The target is a bacterial response regulator.

Target sequence: MKKLVLVVEDYEDTRTFLKFMIEKFGYSVIEASGPYEAIDKAAEFLPDLILMDIGMPLLDGLSVTQLIKDKNTLRPTPVIAVTAFSDIKAEALKAGCSDVLYKPVNPDRLKEVLDQYLGVATAEN

Starting binder sequence: DEEEDDEDDDEETRRRKRLARRIMRRLEKEYRESLKKIDPDDEEKIRELVSIYRKQLRFVFEIYLN

This is the structural model for those sequences.
């Protein structure tokens, strides 16, 4: 019953590092290396959260986020933008992102954001 | 230029260590590029960058050692 995170990042080494950290935090991971694979896998696997690198070539990650959010089944799915630029947050939120992580990715901040949006089971009824 | 393999390591361990070294080199490159973008007088941002890099390396060493 692990929550599923879709990691969208075109650099294999960075994507693999993110996967390792997210798995160590107790989440399952599926990967996409580009925008079209991200859309296809999001629709097919219905992940609980999408970690989206917004600097990908061809189609930027904010445009991909809008396309994903246009799907009713994915509209509630939190999308967390990953960016090197501090002045993009308003644009990311307008595109439908729930939050922004700044590069270089701080592992503590990554864990905090994932736990926040996936409702980590520190609370039990 | 080739990194040393431990003769006792099995194939999965050797793959893991090579992966960790690749990731480490990528993180170092990203650290250097990030450092270039920070005002050299902004000591707080530099300290923050170094702290993040150290934390990332801790995860990479866990891959390498385990």
């Amino acid at each position: 019953m692990k929550k599923l995170v879709l990691v969208v990042e075109d650099y294999e080494d960075t994507r693999t590092f993110l996967k390792f950290m997210i798995e160590k935090f107790g989440y399952s991971v599926i990967e996409a290396s580009g925008p079209y694979e991200a859309i296809d896998k999001a629709a097919e696997f219905l992940p609980d959260l999408i970690l989206m690198d917004i600097g990908m070539p061809l189609l930027d990650g904010l445009s991909v986020t809008q396309l994903i959010k246009d799907k009713n089944t994915l509209r509630p799915t939190p999308v967390i933008a990953v960016t090197a630029f501090s002045d993009i947050k308003a644009e990311a939120l307008k595109a439908g992102c729930s939050d922004v992580l700044y590069k270089p990715v701080n592992p503590d901040r990554l864990k905090e954001v994932l736990d926040q949006y996936l409702g980590v089971a520190t609370a039990e009824n | 230029d080739e990194e040393e393999d431990d003769e006792d390591d099995d194939e999965e361990t050797r793959r893991r260590k090579r992966l960790a070294r690749r990731i480490m080199r990528r993180l170092e490159k990203e650290y250097r590029e990030s450092l270039k973008k920070i005002d050299p007088d902004d000591e707080e941002k530099i300290r923050e960058l170094v702290s993040i890099y150290r934390k990332q390396l801790r995860f990479v060493f866990e891959i390498y050692l385990n």

All structures and binding effects described here are computed, and none has been measured.

## Trial 1: Glu62Ser and Ile63Val

In the binder's second helix, Glu62 forms a salt bridge with target Lys24, and Ile63 rests against target Phe20. Substituting serine and valine, respectively, is predicted to weaken binding. Val63 still reaches Phe20, but Ser62 makes no lasting contact. The lost charge pair and the smaller hydrophobic side chain could each contribute.

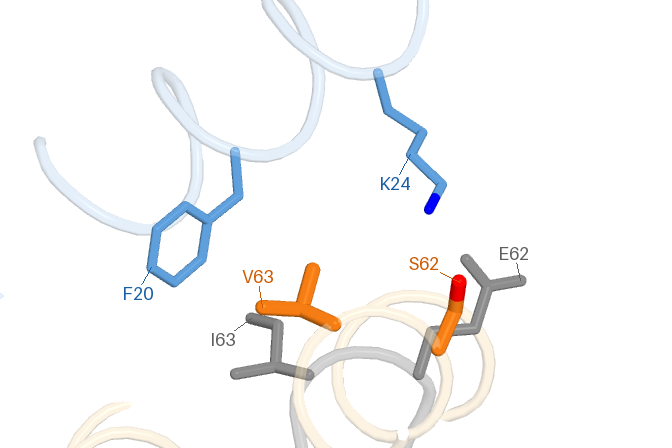
Glu62Ser and Ile63Val beside target Phe20 and Lys24, with old side chains in gray, new ones in orange and target residues in blue. Here and below, any dashes link polar atoms that lie close in one sampled model; a bond that most other predictions lack is treated as absent in the text.

## Trial 2: Ile52Lys and Lys55Ile

These substitutions swap two second-helix residues. Ile52 lies against target Pro104 and Asn106, while Lys55 touches target Pro107 and pairs with Asp108. The variant is predicted to bind much more weakly, and it has no reliable placement on the target. The swap puts a charge at a nonpolar contact and removes a salt bridge partner, either of which may be costly.

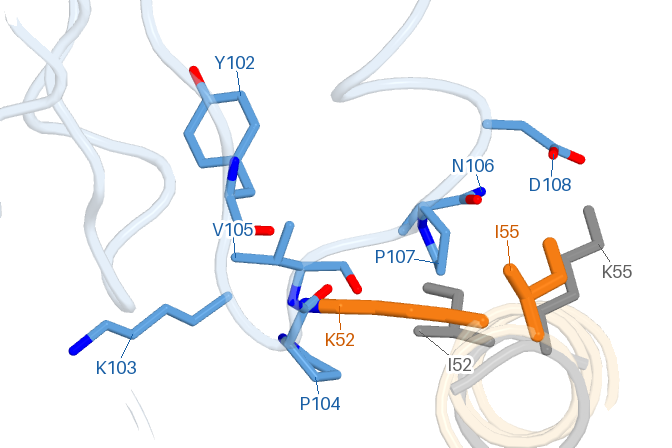
Ile52Lys and Lys55Ile, overlaid on the earlier pose, with target residues Tyr102 through Asp108.

## Trial 3: Leu49Ala and Phe59Met

Binder Leu49 touches target Pro104. Further along the second helix, Phe59 sits among target Phe17, Phe20, Met21, Lys24, Phe25 and Pro107. With alanine at 49 and methionine at 59, the design is inferior by the score. Met59 keeps these neighbors except Phe20, Ala49 falls short of the target, and binder Leu19 loses target Thr16. Reduced nonpolar contact is a plausible cause.

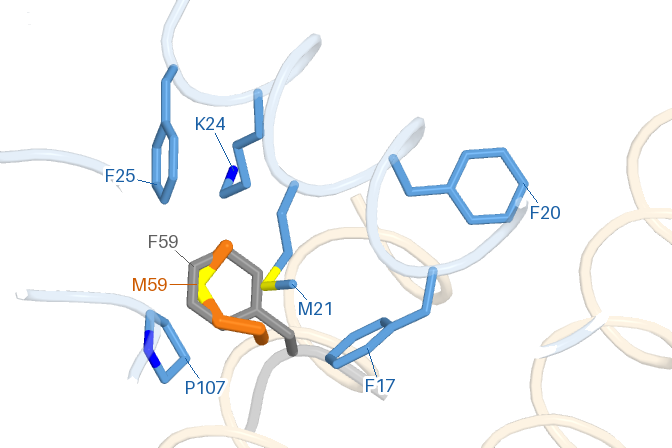
Phe59Met among target Phe17, Phe20, Met21, Lys24, Phe25 and Pro107.

## Trial 4: Arg22Glu and Ile63Asn

Arg22, in the binder's first helix, forms salt bridges with target Glu12 and Asp13, and Ile63 touches target Phe20. Changing them to glutamate and asparagine is predicted to weaken binding greatly, leaving the binding position uncertain. Glu22 would face like charges and Asn63 would bring a polar amide to an aromatic ring, but their effects cannot be separated.

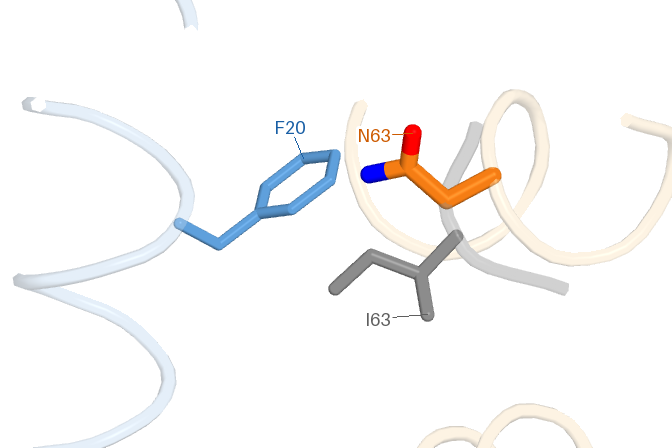
Ile63Asn, overlaid on the earlier pose, beside target Phe20.

## Trial 5: Phe59Met

Here methionine alone replaces Phe59, the binder ring in the hydrophobic patch around target Phe17, Met21 and Phe25. Predicted binding is about the same. Met59 gives up target Phe20 and Lys24, and the salt bridge from binder Glu62 disappears, but binder Ile63 gains target Met21 and binder Tyr64 gains Phe20. A flexible nonpolar chain seems an adequate stand-in, which points to Leu49Ala, alone or in combination, as the problem in trial 3. The starting design stays in place.

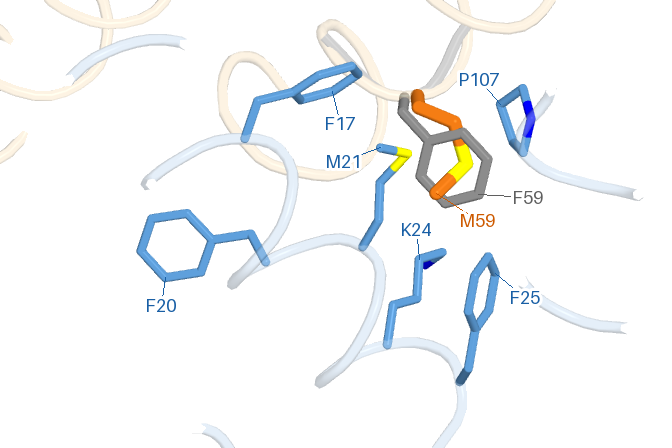
Phe59Met with target Phe17, Phe20, Met21, Lys24, Phe25 and Pro107.

## Trial 6: Leu49Val and Ile52Thr

Binder Leu49 and Ile52, a helical turn apart, both touch target Pro104, and Ile52 also meets Asn106. Valine at 49 with threonine at 52 is far inferior by the score, and no dependable complex emerges. Both side chains shrink and threonine adds a hydroxyl, so the pair may offer this target loop too little nonpolar surface.

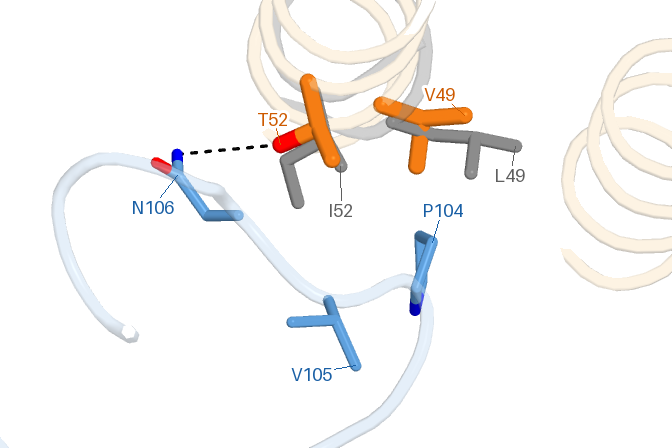
Leu49Val and Ile52Thr near target Pro104, Val105 and Asn106.

## Trial 7: Lys37Ala and Phe59Met

Lys37, in the binder's first helix, has no regular partner on the target, whereas Phe59 fills the hydrophobic patch. Alanine and methionine at these positions leave predicted binding essentially unchanged. Ala37 also stays clear of the target, and Met59 touches target Phe17, Met21, Lys24 and Pro107. Trimming a side chain outside the interface apparently adds nothing, and neither substitution is kept.

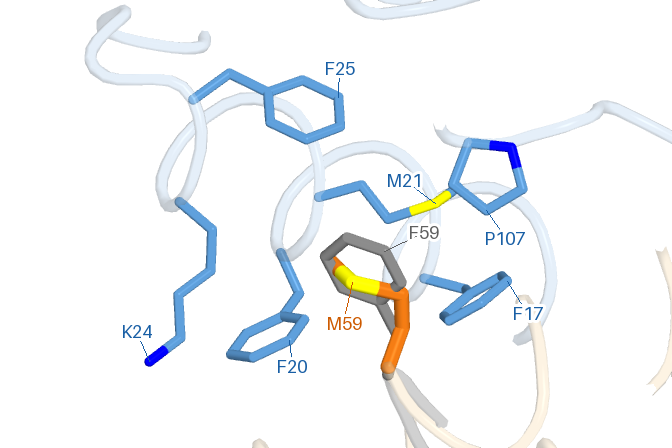
Phe59Met shown against target Phe17, Phe20, Met21, Lys24, Phe25 and Pro107.

## Trial 8: Arg22Gln and Arg26Thr

Binder Arg22 pairs with target Glu12 and Asp13, and Arg26, a turn later, leans on target Tyr11. With glutamine and threonine in their places, the design is about level by the score and is not adopted. Gln22 only grazes Asp13, Thr26 hydrogen bonds to it, and binder Glu30 and Ser34 reach target Pro104. The salt bridges look dispensable, at least when other contacts can compensate.

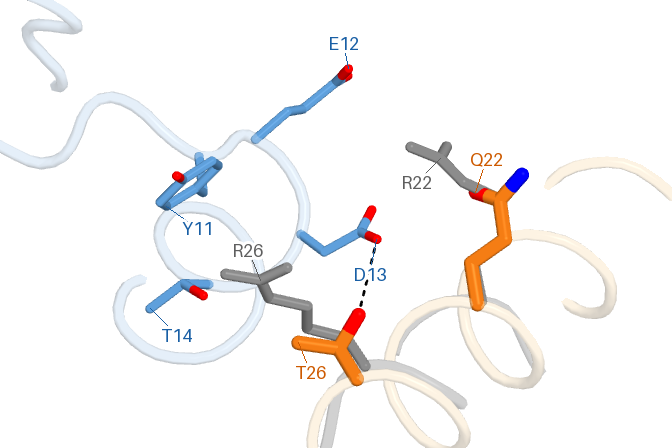
Arg22Gln and Arg26Thr facing target Tyr11, Glu12, Asp13 and Thr14.

## Trial 9: Leu19Tyr and Ile63Trp

Leu19, in the binder's first helix, touches target Thr16, and Ile63, in the second, touches target Phe20. Tyrosine at 19 with tryptophan at 63 is predicted to bind far more weakly, with no trustworthy pose. One or both large rings may be too bulky to lie against this target helix.

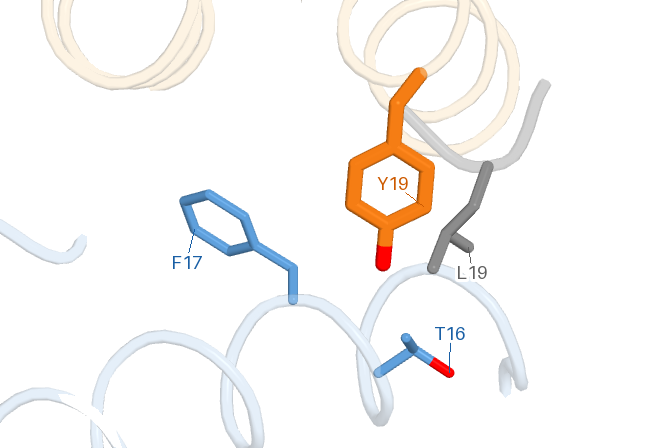
Leu19Tyr next to target Thr16 and Phe17.

## Trial 10: Phe59Asp

Aspartate replaces binder Phe59 amid target Phe17, Phe20, Met21, Lys24, Phe25 and Pro107. This single substitution is predicted to weaken binding severely, and the binder no longer has a well-defined position. Since methionine is tolerated, the likely fault is a short, charged side chain that cannot fill the patch and is costly to shield from water.

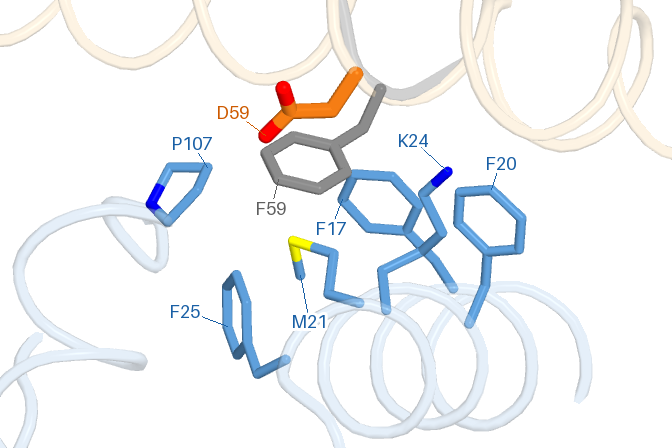
Phe59Asp, overlaid on the earlier pose, among target Phe17, Phe20, Met21, Lys24, Phe25 and Pro107.

## Trial 11: Glu30Asp

Glu30, in the binder's first helix, only brushes target Thr14. Shortening it to aspartate makes no appreciable difference to predicted binding. Asp30 has no persistent contact, suggesting that the original one contributes little. The starting design is still the best design so far.

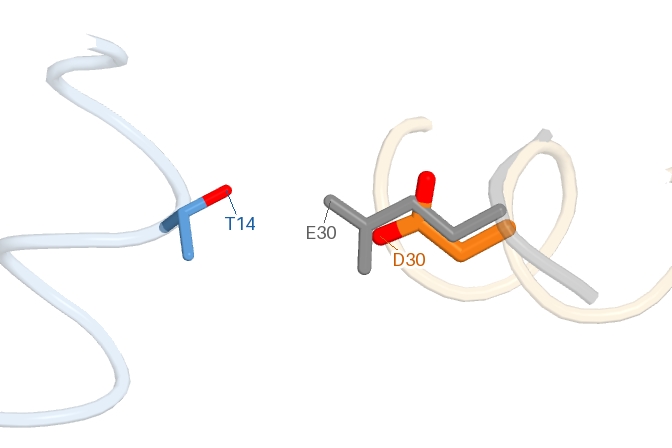
Glu30Asp near target Thr14.

## Trial 12: Leu49Val and Gln56Met

Binder Leu49 touches target Pro104. Gln56, in the middle of the second helix, lies against target Phe17 and Pro107 and hydrogen bonds to the backbone of Val105. Together, valine at 49 and methionine at 56 are predicted to strengthen binding, and both are carried forward.

Met56 trades the hydrogen bond for nonpolar contact, touching target Phe17, Met21, Val105 and Pro107, while Val49 loses steady contact. Binder Ser34 gains target Pro104, and binder Ile63 gains target Phe17 and Lys24. Binder Leu19, Arg22 and Leu27 let go of target Thr16, Glu12 and Phe17, respectively. Methionine may suit these hydrophobic surroundings better than an amide, though neither substitution is tested alone. Val49 is evidently acceptable here, casting suspicion on Ile52Thr in trial 6.

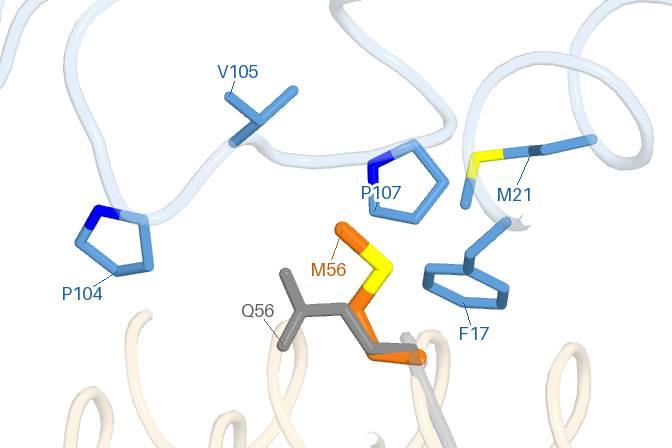
Gln56Met with target Phe17, Met21, Pro104, Val105 and Pro107.

## Trial 13: Ser34Tyr

Ser34, in the binder's first helix, now touches target Pro104. With tyrosine there, the design is predicted to bind more tightly and becomes the best design so far. Tyr34 reaches both target Lys103 and Pro104, and binder Tyr31 joins it at Pro104, although binder Leu19 loses a contact with target Asp13. An aromatic face probably covers the proline ring and the lysine's hydrocarbon stem better than a small serine can.

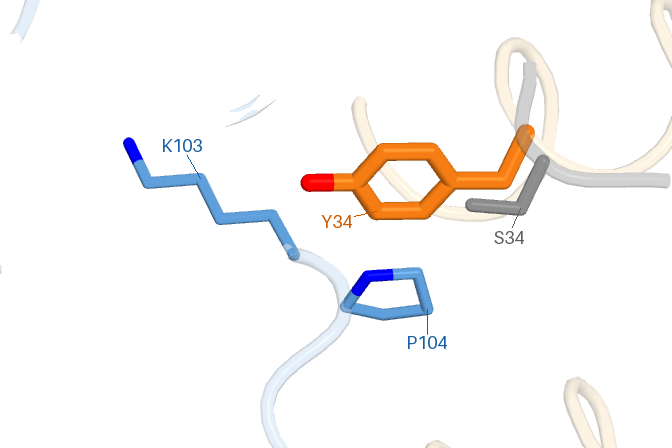
Ser34Tyr beside target Lys103 and Pro104.

## Trial 14: Ile52Asp

Binder Ile52, which lies against target Pro104 and Asn106, becomes aspartate. The result is inferior by the score. Asp52 hydrogen bonds to Asn106 but leaves Pro104, and binder Lys55 loses target Pro107. Binder Tyr31 gains a hydrogen bond to the backbone of target Val105, and binder Leu19 regains target Asp13. The added contacts apparently do not repay the lost nonpolar fit against the prolines.

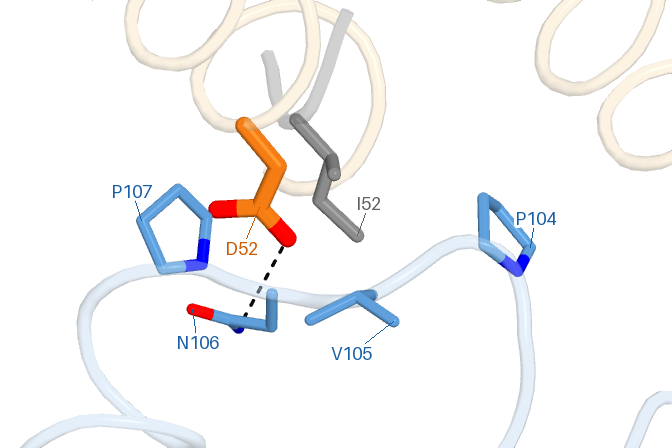
Ile52Asp against target Pro104, Val105, Asn106 and Pro107.

## Trial 15: Arg16Met and Leu27Phe

Neither Arg16 nor Leu27, both in the binder's first helix, holds a steady target contact in the best design so far. Methionine at 16 with phenylalanine at 27 is superior by the score, and both are kept. Phe27 reaches target Phe17, while Met16 just skims target Phe20. Binder Arg22 settles against target Asp13, and binder Met56 loses target Met21. The new contact between aromatic rings is a plausible source of the gain, but this trial does not isolate it.

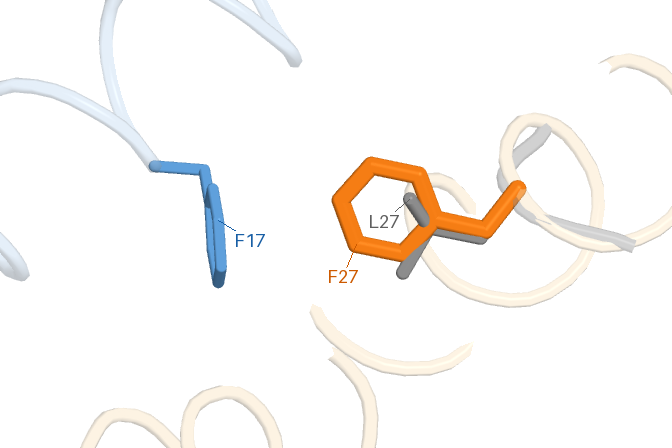
Leu27Phe next to target Phe17.

## Trial 16: Arg26Lys and Met56Arg

Binder Arg26 lies against target Tyr11 and hydrogen bonds to Thr14, while binder Met56 touches target Phe17 and Pro107. Lysine at 26 with arginine at 56 is predicted to weaken binding sharply, and the complex cannot be placed reliably. Lysine preserves the charge at 26, whereas Arg56 would bring one into the hydrophobic center. That makes Arg56 the likelier cause, though not a proven one.

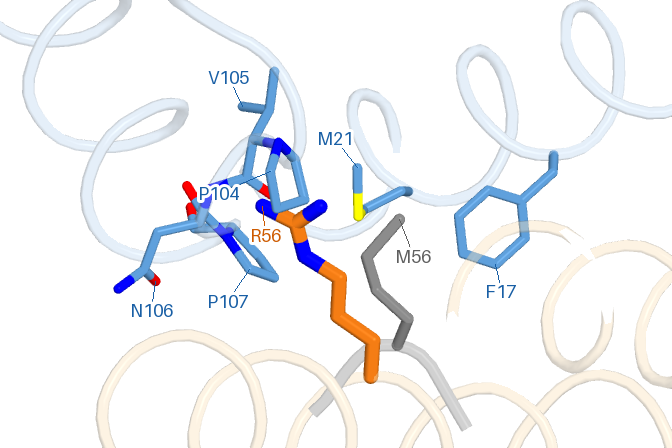
Met56Arg, overlaid on the earlier pose, with target Phe17, Met21 and Pro104 through Pro107.

## Trial 17: Ile52Phe

Phenylalanine replaces binder Ile52 at its contact with target Pro104 and Asn106. The variant is predicted to bind much more weakly and finds no convincing pose. Hydrophobicity alone is evidently not enough here, and the rigid ring may not fit where the compact, branched isoleucine does.

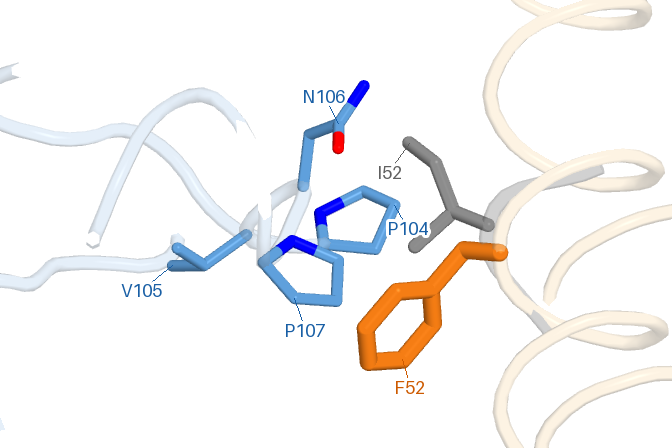
Ile52Phe, overlaid on the earlier pose, beside target Pro104 through Pro107.

## Trial 18: Arg26Glu and Phe59Gln

Binder Arg26 contacts target Tyr11 and Thr14, and binder Phe59 sits among target Phe17, Met21, Lys24, Phe25 and Pro107. With glutamate at 26 and glutamine at 59, the design is far inferior by the score, and its pose is uncertain. Glu26 may be repelled by nearby target Asp13, and Gln59, though similar to methionine in size, puts a polar group in the hydrophobic patch. Either could be responsible.

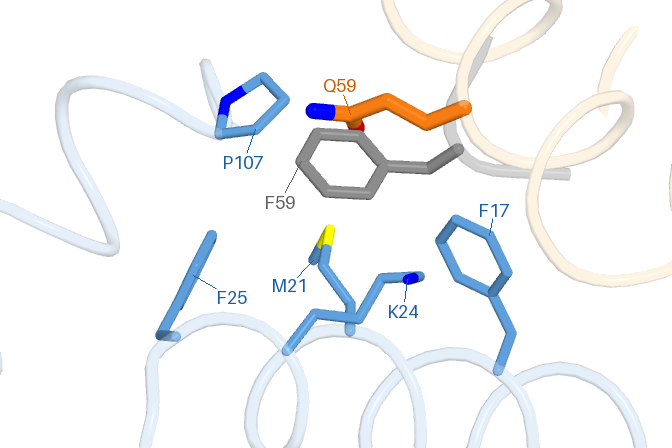
Phe59Gln, overlaid on the earlier pose, among target Phe17, Met21, Lys24, Phe25 and Pro107.

## Trial 19: Met16Ile and Ile52Arg

Binder Met16 makes only glancing contact with target Phe20, while Ile52 rests on target Pro104 and Asn106. Isoleucine at 16 with arginine at 52 is predicted to weaken binding greatly, leaving no credible arrangement of the complex. A long, charged side chain at 52 is the more likely cause, given the other results there, but Ile16 may contribute.

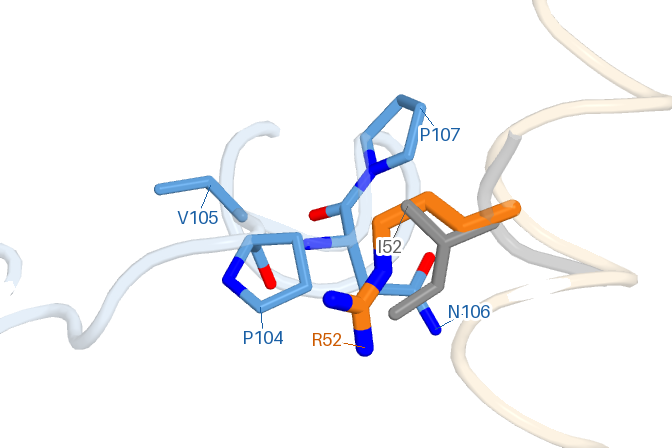
Ile52Arg, overlaid on the earlier pose, beside target Pro104 through Pro107.

## The resulting design

The best design overall comes from trial 15 and carries Arg16Met, Leu27Phe, Ser34Tyr, Leu49Val and Gln56Met. It is predicted to bind far more tightly than the starting design, and its interface is modelled with confidence.

Final binder sequence: DEEEDDEDDDEETRRMKRLARRIMRRFEKEYREYLKKIDPDDEEKIREVVSIYRKMLRFVFEIYLN

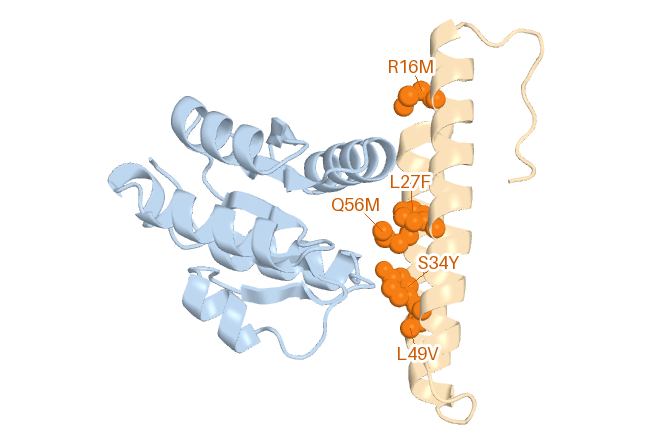
The whole final complex, with the target in pale blue, the binder in pale orange and side chains that differ from the start as orange spheres.

## What this target wants

The predictions favor nonpolar coverage of the patch formed by target Phe17, Phe20, Met21, Phe25 and Pro107. Binder position 59 needs a sizable hydrophobic side chain, with phenylalanine and methionine performing alike. Methionine at 56 and phenylalanine at 27 each arrive in a favorable pair, and they surround target Phe17 together with binder Ile23, Val60 and Ile63. Isoleucine is the safest choice at 63, although its replacements are tested only in pairs.

Along the target loop, the predictions favor tyrosine at binder position 34, over target Lys103 and Pro104, and isoleucine at 52, against Pro104 and Asn106. Every variant that replaces Ile52 fares worse. Valine is acceptable at 49, where it touches Pro104 in the final model, while alanine is doubtful.

At the edges, binder Arg22 and Lys55 pair with target Asp13 and Asp108, and binder Arg26 hydrogen bonds to target Thr14. Neutral polar residues are tolerated at 22 and 26, but variants with glutamate at either fare badly. The clearest things to avoid are aspartate at 59 and a charge or bulky ring at 52. Paired substitutions also argue for caution with glutamine at 59, arginine at 56, and large aromatics at 19 and 63.